Student: What is the most distinctive residue of this site?

Tutor: Arguably an arginine on an exposed strand of the target, a type I restriction endonuclease from Sporomusa ovata. Our minibinder lays its own strand alongside and offers the arginine an acidic partner. All structures here are computed, and every verdict on binding is a prediction from the modelled interface, not a measurement.

Student: The target sequence is MPNFISEEDIEQAAIKKLVQENDYDFLNCMTAEPETLPDGSGRDNKKQVILPTVLFNSLCDINPNLPVEVIRKVADELMKTPASAVIMQENYRNYNKLRNGILVEYEKNGRKTPDRLKVIDFERPTQNRFTVVSQLWIKGEVHWRRPDLIIYINGLPGARIKIVQIKYGKFPINCYNN

The starting binder, our first template, is MDFSKAIIKLLDANNNPELSDDDLDEIAKAFKKLFSDDTGVDEIKVTDDKNSITIVFIKKPDGGDDTIKIYVDFLL

Predicted starting complex, target first:
């Protein structure tokens, strides 16, 4: 009897735990062809990595004192971030903005009022909206990518997870030589 | 530590203070809890490099000879 657990089984079990035990939302964005839209993500094109509806709604939830039009403007600006910039070293610079909030300005009683828009709540992790997304096709500069799972925070791509099972059945045990 | 807290803590590690060994142990437990029931994983190894943290789960052979590796790249 084969005692086999597939990569898909591990992935599905993780999704189940995230949804059932951690209160995650779940999106399955599987499509037969990489370029196919809609895929459930709400994106307008495959070069986008941000979930637009989730982002806007999440920002409204964590910034209830800011005007909705200010939140819309910031969400639209964040949506301009390309997939390659998010995945590569631009994350470091964007992290400082996301950690400390994004400086905004709006009119209140005829005066310009400065404020900061919170994007991720690092102090109270449960205030953020977590979404696990499976099978999402992303078009980079040259190549397509489809991570097994992406964990989104407030509609921003926080982490990507790849599960690889390596079979050693063709090698003697001493091939596990540390 | 729940998995959401672990993810936030890992993202926050781009601050100047580095994660303590105790923090890394708690994070490894959160990932192990997420994957352990279906994998039989006995060992978790966390490695850090320039743009990612790689978490490797090692499944000891107990009738099979599989190694399961789970890679986690942080994107923010």
């Amino acid at each position: 009897m084969p005692n086999f657990i597939s990569e898909e089984d591990i992935e599905q079990a993780a999704i189940k735990k995230l949804v059932q035990e951690n209160d995650y939302d779940f999106l399955n964005c599987m499509t037969a062809e990489p370029e196919t839209l809609p895929d459930g993500s709400g994106r307008d094109n495959k070069k986008q990595v941000i979930l637009p509806t989730v982002l806007f709604n999440s920002l409204c939830d964590i910034n209830p004192n800011l005007p909705v039009e200010v939140i819309r403007k910031v969400a639209d600006e964040l949506m301009k971030t390309p997939a390659s910039a998010v995945i590569m070293q631009e994350n470091y610079r964007n992290y400082n903005k996301l950690r400390n909030g994004i400086l905004v300005e709006y009119e209140k009683n005829g005066r310009k009022t400065p404020d900061r828009l919170k994007v991720i709540d690092f102090e109270r992790p449960t205030q953020n909206r977590f979404t696990v997304v499976s099978q999402l096709w992303i078009k980079g500069e040259v190549h397509w990518r489809r991570p097994d799972l992406i964990i989104y925070i407030n509609g921003l791509p926080g982490a990507r997870i790849k599960i690889v099972q390596i079979k050693y059945g063709k090698f003697p045990i001493n091939c596990y030589n540390n | 530590m729940d998995f959401s807290k672990a993810i936030i803590k890992l993202l926050d590690a781009n601050n100047n203070p580095e994660l303590s060994d105790d923090d890394l142990d708690e994070i490894a437990k959160a990932f192990k809890k997420l994957f352990s029931d279906d994998t039989g994983v006995d060992e978790i190894k966390v490695t850090d490099d320039k743009n990612s943290i790689t978490i490797v789960f090692i499944k000891k052979p107990d009738g099979g000879d599989d190694t399961i590796k789970i890679y986690v790249d942080f994107l923010l």

Binder N15, in the first helix, packs against and hydrogen-bonds to target Y95. Would N15→H alter binding?

Tutor: Essentially no, by prediction. Histidine still rests on Y95 without the hydrogen bond, so that bond seems dispensable. The template stays.

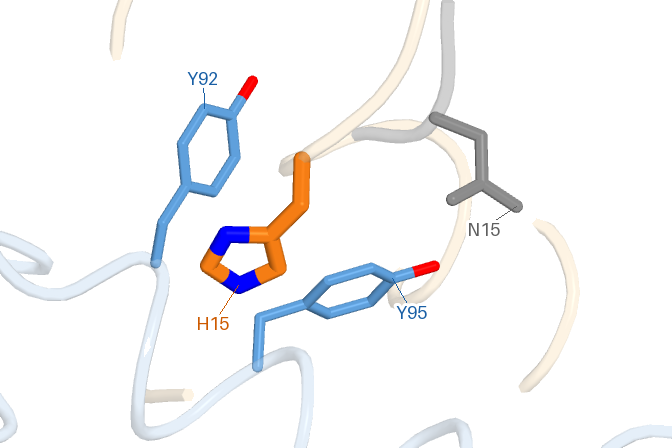
N15→H near target Y92 and Y95, with the old side chain gray, the new one orange and target residues blue. Throughout, dashed lines are the polar contacts of just the one model drawn; a bond that most other predictions lack is treated as absent in the text.

Student: D73, on the binder's pairing strand, has a backbone hydrogen bond and a salt bridge with target R160. What would you expect D73→E to do?

Tutor: Probably nothing. The longer glutamate keeps both interactions, suggesting that the flexible arginine accommodates either acid. We keep the template.

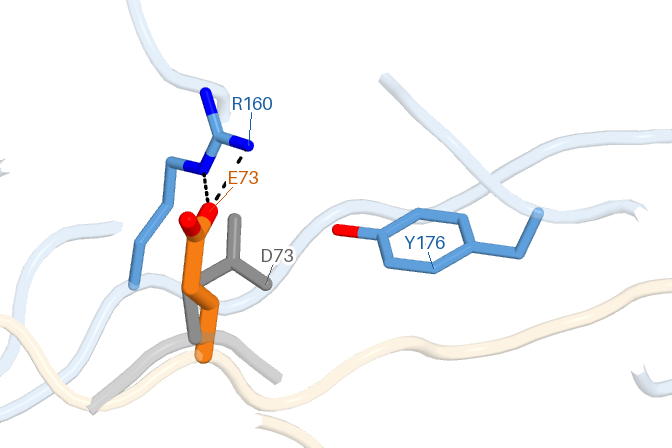
D73→E with target R160 and Y176.

Student: Binder I8, in the first helix, sits against target F122, P125, F130 and I153. L75, in the tail, lies along target P157 to R160, with a backbone bond to G158. Summarise the consequence of I8→L with L75→Q.

Tutor: Predicted binding is unaltered. Leucine covers the same hydrophobic patch, while glutamine only grazes the target and loses the backbone bond. The tail's packing may contribute little here. Neither change is kept.

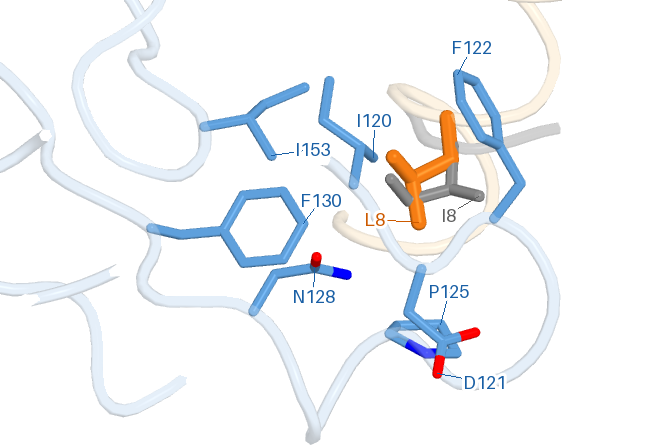
I8→L among target F122, P125, F130 and I153.

Student: Now L75→Q comes with Y71→E. Binder Y71 pairs its backbone with target K162 and leans on V164. Weaker or stronger?

Tutor: Neither, in the model. Glutamate keeps the backbone bond but leaves V164, and Q75 again makes only glancing contact. Strand pairing uses main-chain atoms, which may explain why the ring can go. The template is unchanged.

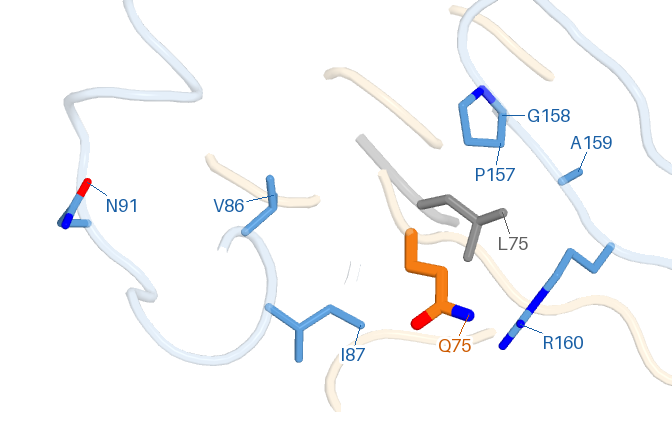
L75→Q near target I87 and P157 to R160.

Student: In the binder's first helix, K5 touches target P125, while D12 hydrogen-bonds to Y95, packs on F122 and forms a salt bridge with R99. What is the expected effect of K5→R with D12→Y?

Tutor: No appreciable effect is expected. Arginine still touches P125. Tyrosine trades the salt bridge for a hydrogen bond to R99, stays against F122 and bonds to Y95 through the backbone. These contacts may compensate for the lost charge. We keep the template.

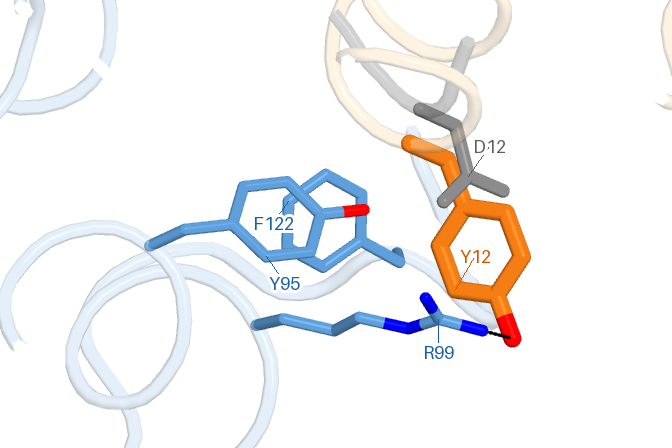
D12→Y with target Y95, R99 and F122.

Student: Consider D12→V, N14→R, D65→F and T67→L. Besides D12's contacts, binder loop residue D65 pairs its backbone with target Y168, and strand residue T67 with I166. Binder N14 has no steady partner. Would these likely compromise the hold?

Tutor: Yes, predicted binding is far weaker, and the binder finds no reliable placement, so there are no new contacts to interpret. Valine cannot make the side-chain hydrogen bonds available to aspartate or tyrosine, and it suits helices poorly, but any of the changes could be responsible. All are discarded.

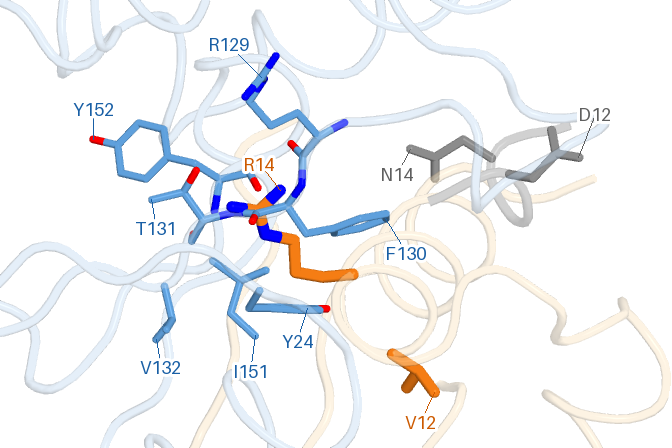
N14→R and D12→V, with the variant laid onto the earlier pose and target Y24, F130 and I151 among the residues drawn.

Student: Next are F3→I, S4→M, V72→W and L75→I. In the binder's first helix, F3 packs against target L18 and I151, and S4 hydrogen-bonds to Y24 and touches F130. Strand residue V72 only brushes A159 to I161, and L75 lies along P157 to R160. Would binding differ?

Tutor: Yes, it is predicted to be weaker. I3 keeps L18 but leaves I151 for N22 and Y24, and M4 loses the hydrogen bond. W72 reaches I151, A159 and I161, while I75 keeps most of leucine's contacts. Losing the ring or the hydroxyl could cost something, as could fitting in a bulky tryptophan; we cannot separate them. The template stays.

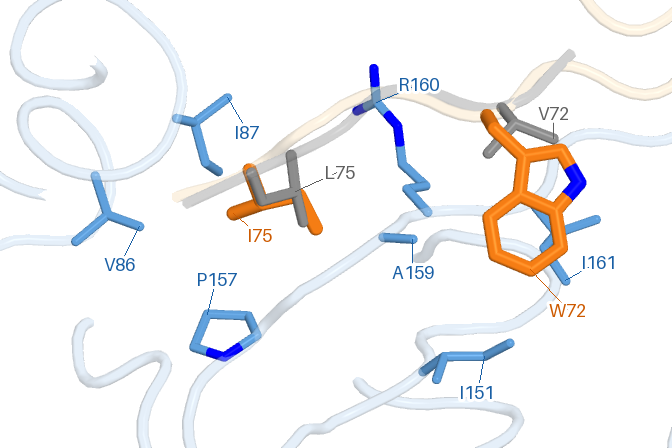
L75→I and V72→W near target I151, P157 and A159 to I161.

Student: What would you expect from L11→N, N15→H, Y71→E and D73→E? Binder L11, in the first helix, only skims target Y95, F122, I153 and G158. N15 meets Y95, Y71 meets K162 and V164, and D73 meets R160.

Tutor: They probably strengthen binding. N11 hydrogen-bonds to the backbone of target G158, H15 touches N91 and Y95, and both glutamates preserve the strand pairing, with E73 keeping the salt bridge. It is tempting to credit asparagine, which replaces a loosely packed leucine with a directed bond, because the other changes have appeared in neutral designs. It is never tested alone, though, so the credit belongs to the combination. This becomes the template.

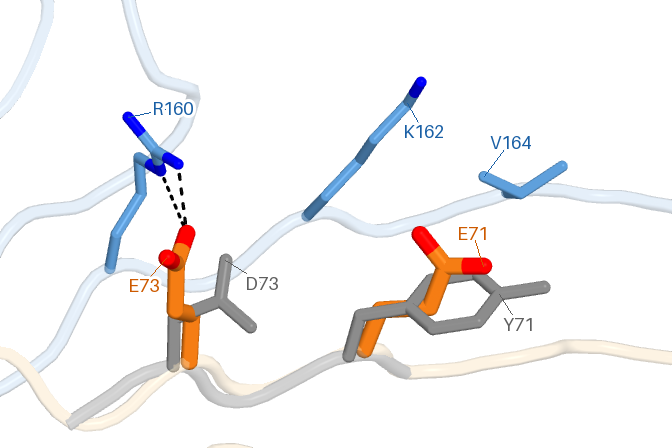
D73→E and Y71→E beside target R160, K162 and V164.

Student: L34, in the binder's second helix, packs against A14, K17 and L18 on a target helix. Summarise the consequence of L34→I.

Tutor: Enhanced binding is predicted. Isoleucine keeps A14 and L18 but no longer packs against K17. Elsewhere, binder F35 gains target L149, binder I7 gains I151 and binder L76 regains P157. Branching closer to the backbone may let the surrounding hydrophobic residues settle better. The change is carried forward.

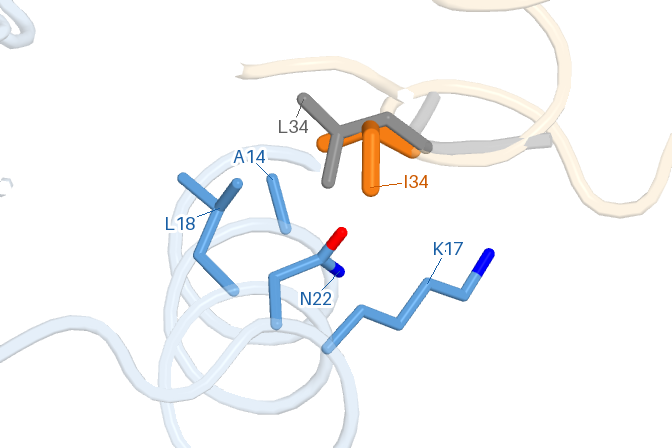
L34→I with target A14, K17, L18 and N22.

Student: Binder K60, in a loop, has no consistent target contact, and I68, on the pairing strand, touches target I10. Weaker or stronger with K60→R and I68→T?

Tutor: Stronger, by prediction. Threonine hydrogen-bonds to target Q165, and binder F35 picks up I10. Threonine keeps the branched shape that suits strands while adding a hydroxyl, a plausible source of the gain. R60 still has no steady partner, although an indirect contribution is possible. Both changes enter the template.

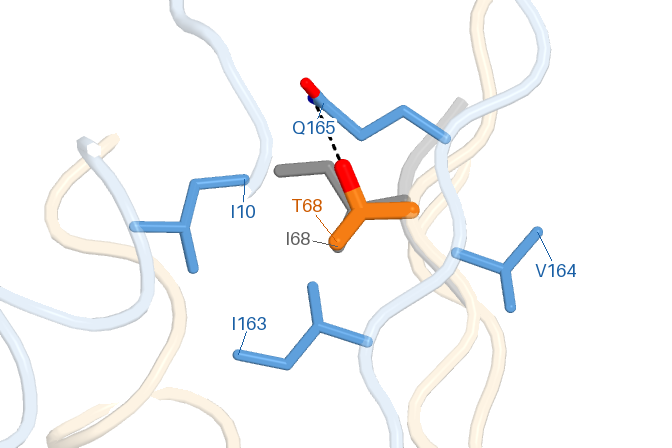
I68→T near target I10, I163, V164 and Q165.

Student: Binder I8 now touches target F122, P125 and F130. D66, at the start of the pairing strand, rests on K167 and hydrogen-bonds to the backbone of Y168. What is the expected effect of I8→L with D66→L?

Tutor: Essentially none is expected. L8 adds I153, while L66 packs against Q165 and K167 without the hydrogen bond. Added packing may balance the lost polar contact. Neither is kept.

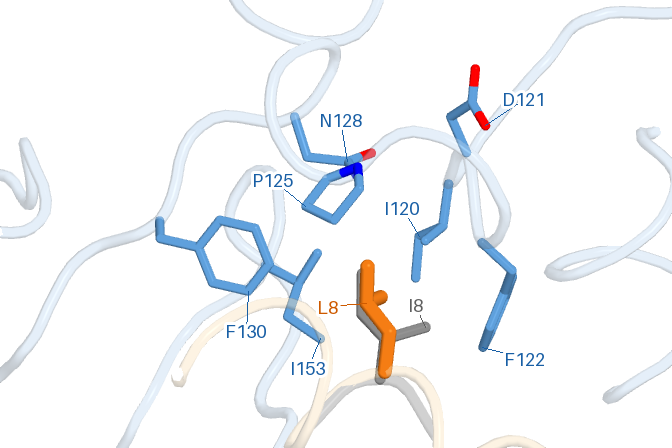
I8→L beside target F122, P125, F130 and I153.

Student: Binder D65 now makes backbone bonds with target Y168 and G169. Would D65→E likely compromise the hold?

Tutor: Unlikely; the hold probably stays the same. Glutamate keeps the Y168 bond and packs against that residue, but lets go of G169. Elsewhere, target K17 trades its salt bridge with binder D37 for a backbone bond with binder S36. Acid length seems unimportant in this loop, and the template stays.

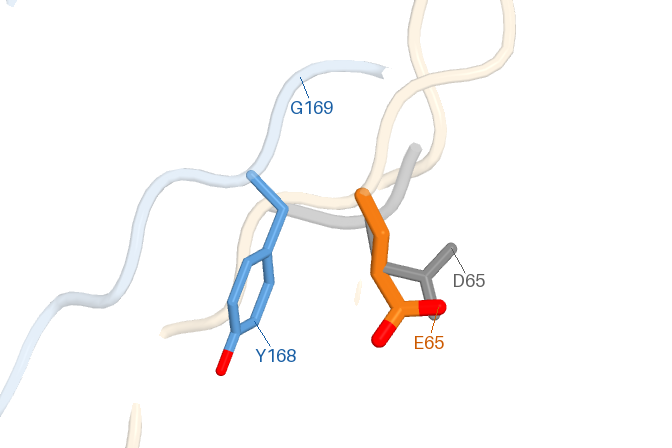
D65→E with target Y168 and G169.

Student: Take I8→L, on the F122 patch, with G64→I. Binder G64 sits in a loop and hardly reaches target Y168 and G169. Would binding differ?

Tutor: No, the prediction is about the same. L8 again adds I153, and I64 merely brushes Y168. A larger hydrophobic side chain seems to offer little where there is so little to pack against. We keep the template.

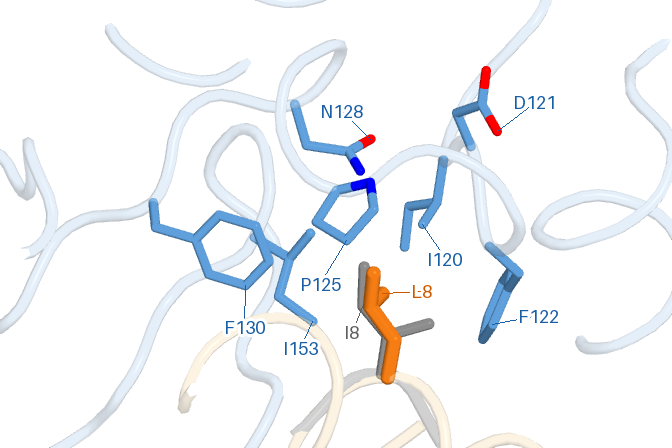
I8→L on the target patch of F122, P125, F130 and I153.

Student: Binder K69, in the middle of the pairing strand, packs against target V164 and bonds to its backbone. L75 still lies along P157 to R160. What would you expect from K69→P with L75→Q?

Tutor: They probably weaken binding greatly. The binder shifts: P69 now pairs with target I166 and touches K167 and Y168, while Q75 pairs with R160. Proline has no backbone NH to donate and fits poorly within a strand, so it likely disrupts the original pairing. L75→Q is tolerated in earlier designs, which also points to proline, though without isolating it. Both are dropped.

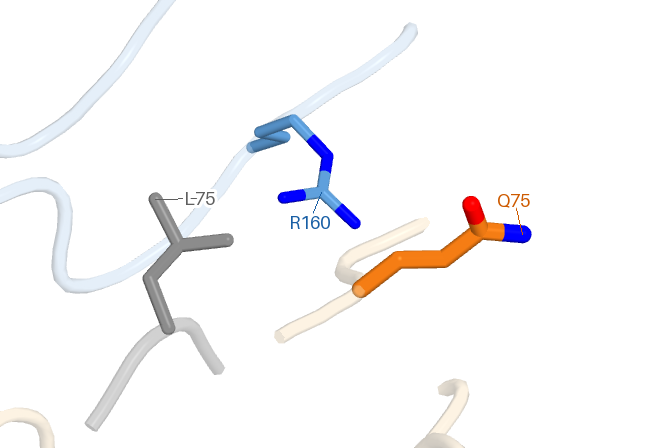
L75→Q by target R160, with the old binder laid onto the new pose.

Student: Consider H15→N, V72→I, E73→D and L75→F. In the template, H15 touches target Y95, V72 packs against I161, E73 bridges to R160, and L75 has its backbone bond to G158. Summarise the consequence.

Tutor: Reduced binding is predicted. N15 and D73 keep their partners, but I72 loses I161, and F75 loses the G158 bond while still packing nearby. The larger side chains may fit less well, and reversing earlier changes may also matter, so no single culprit emerges. The template stays.

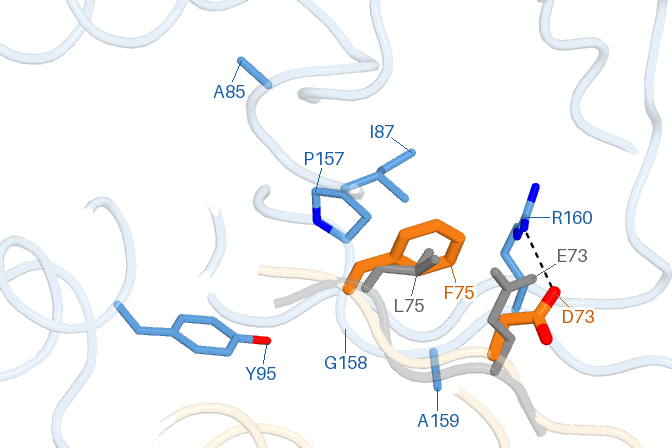
L75→F and E73→D near target Y95 and P157 to R160.

Student: Which design is best overall?

Tutor: The one carrying L11→N, N15→H, L34→I, K60→R, I68→T, Y71→E and D73→E. It has a confidently modelled interface and is predicted to bind far better than the start.

Its sequence is MDFSKAIIKLNDANHNPELSDDDLDEIAKAFKKIFSDDTGVDEIKVTDDKNSITIVFIKRPDGGDDTTKIEVEFLL

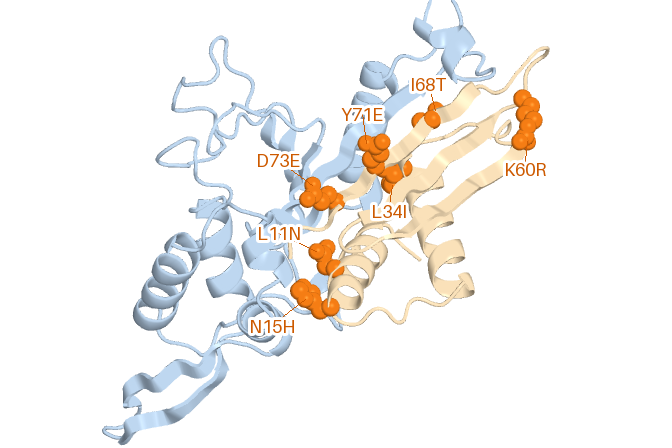
The whole final complex, with the target pale blue, the binder pale orange and side chains that differ from the start as orange spheres.

Student: So what does this target want from a binder?

Tutor: The predictions favor an unbroken strand, with binder positions 67, 69, 71 and 73 pairing with target I166, V164, K162 and R160. Either acid at 73 serves R160, and threonine at 68 suits Q165.

They also favor hydrophobic packing alongside that strand: binder F3 against target L18 and I151, isoleucine or leucine at 8 on the F122 patch, isoleucine at 34 against A14 and L18, and F35 against I10, L149, I161 and I163. The best design adds polar links from binder S4 to target Y24, N11 to G158, and D12 to Y95 and R99. Binder positions 64 to 66 and 75 tolerate some variation.

Above all, avoid proline in the pairing strand. Be wary, too, of valine at 12, losing F3 or S4, and side chains larger than valine at 72, remembering that each appears only alongside other changes in designs predicted to bind more weakly.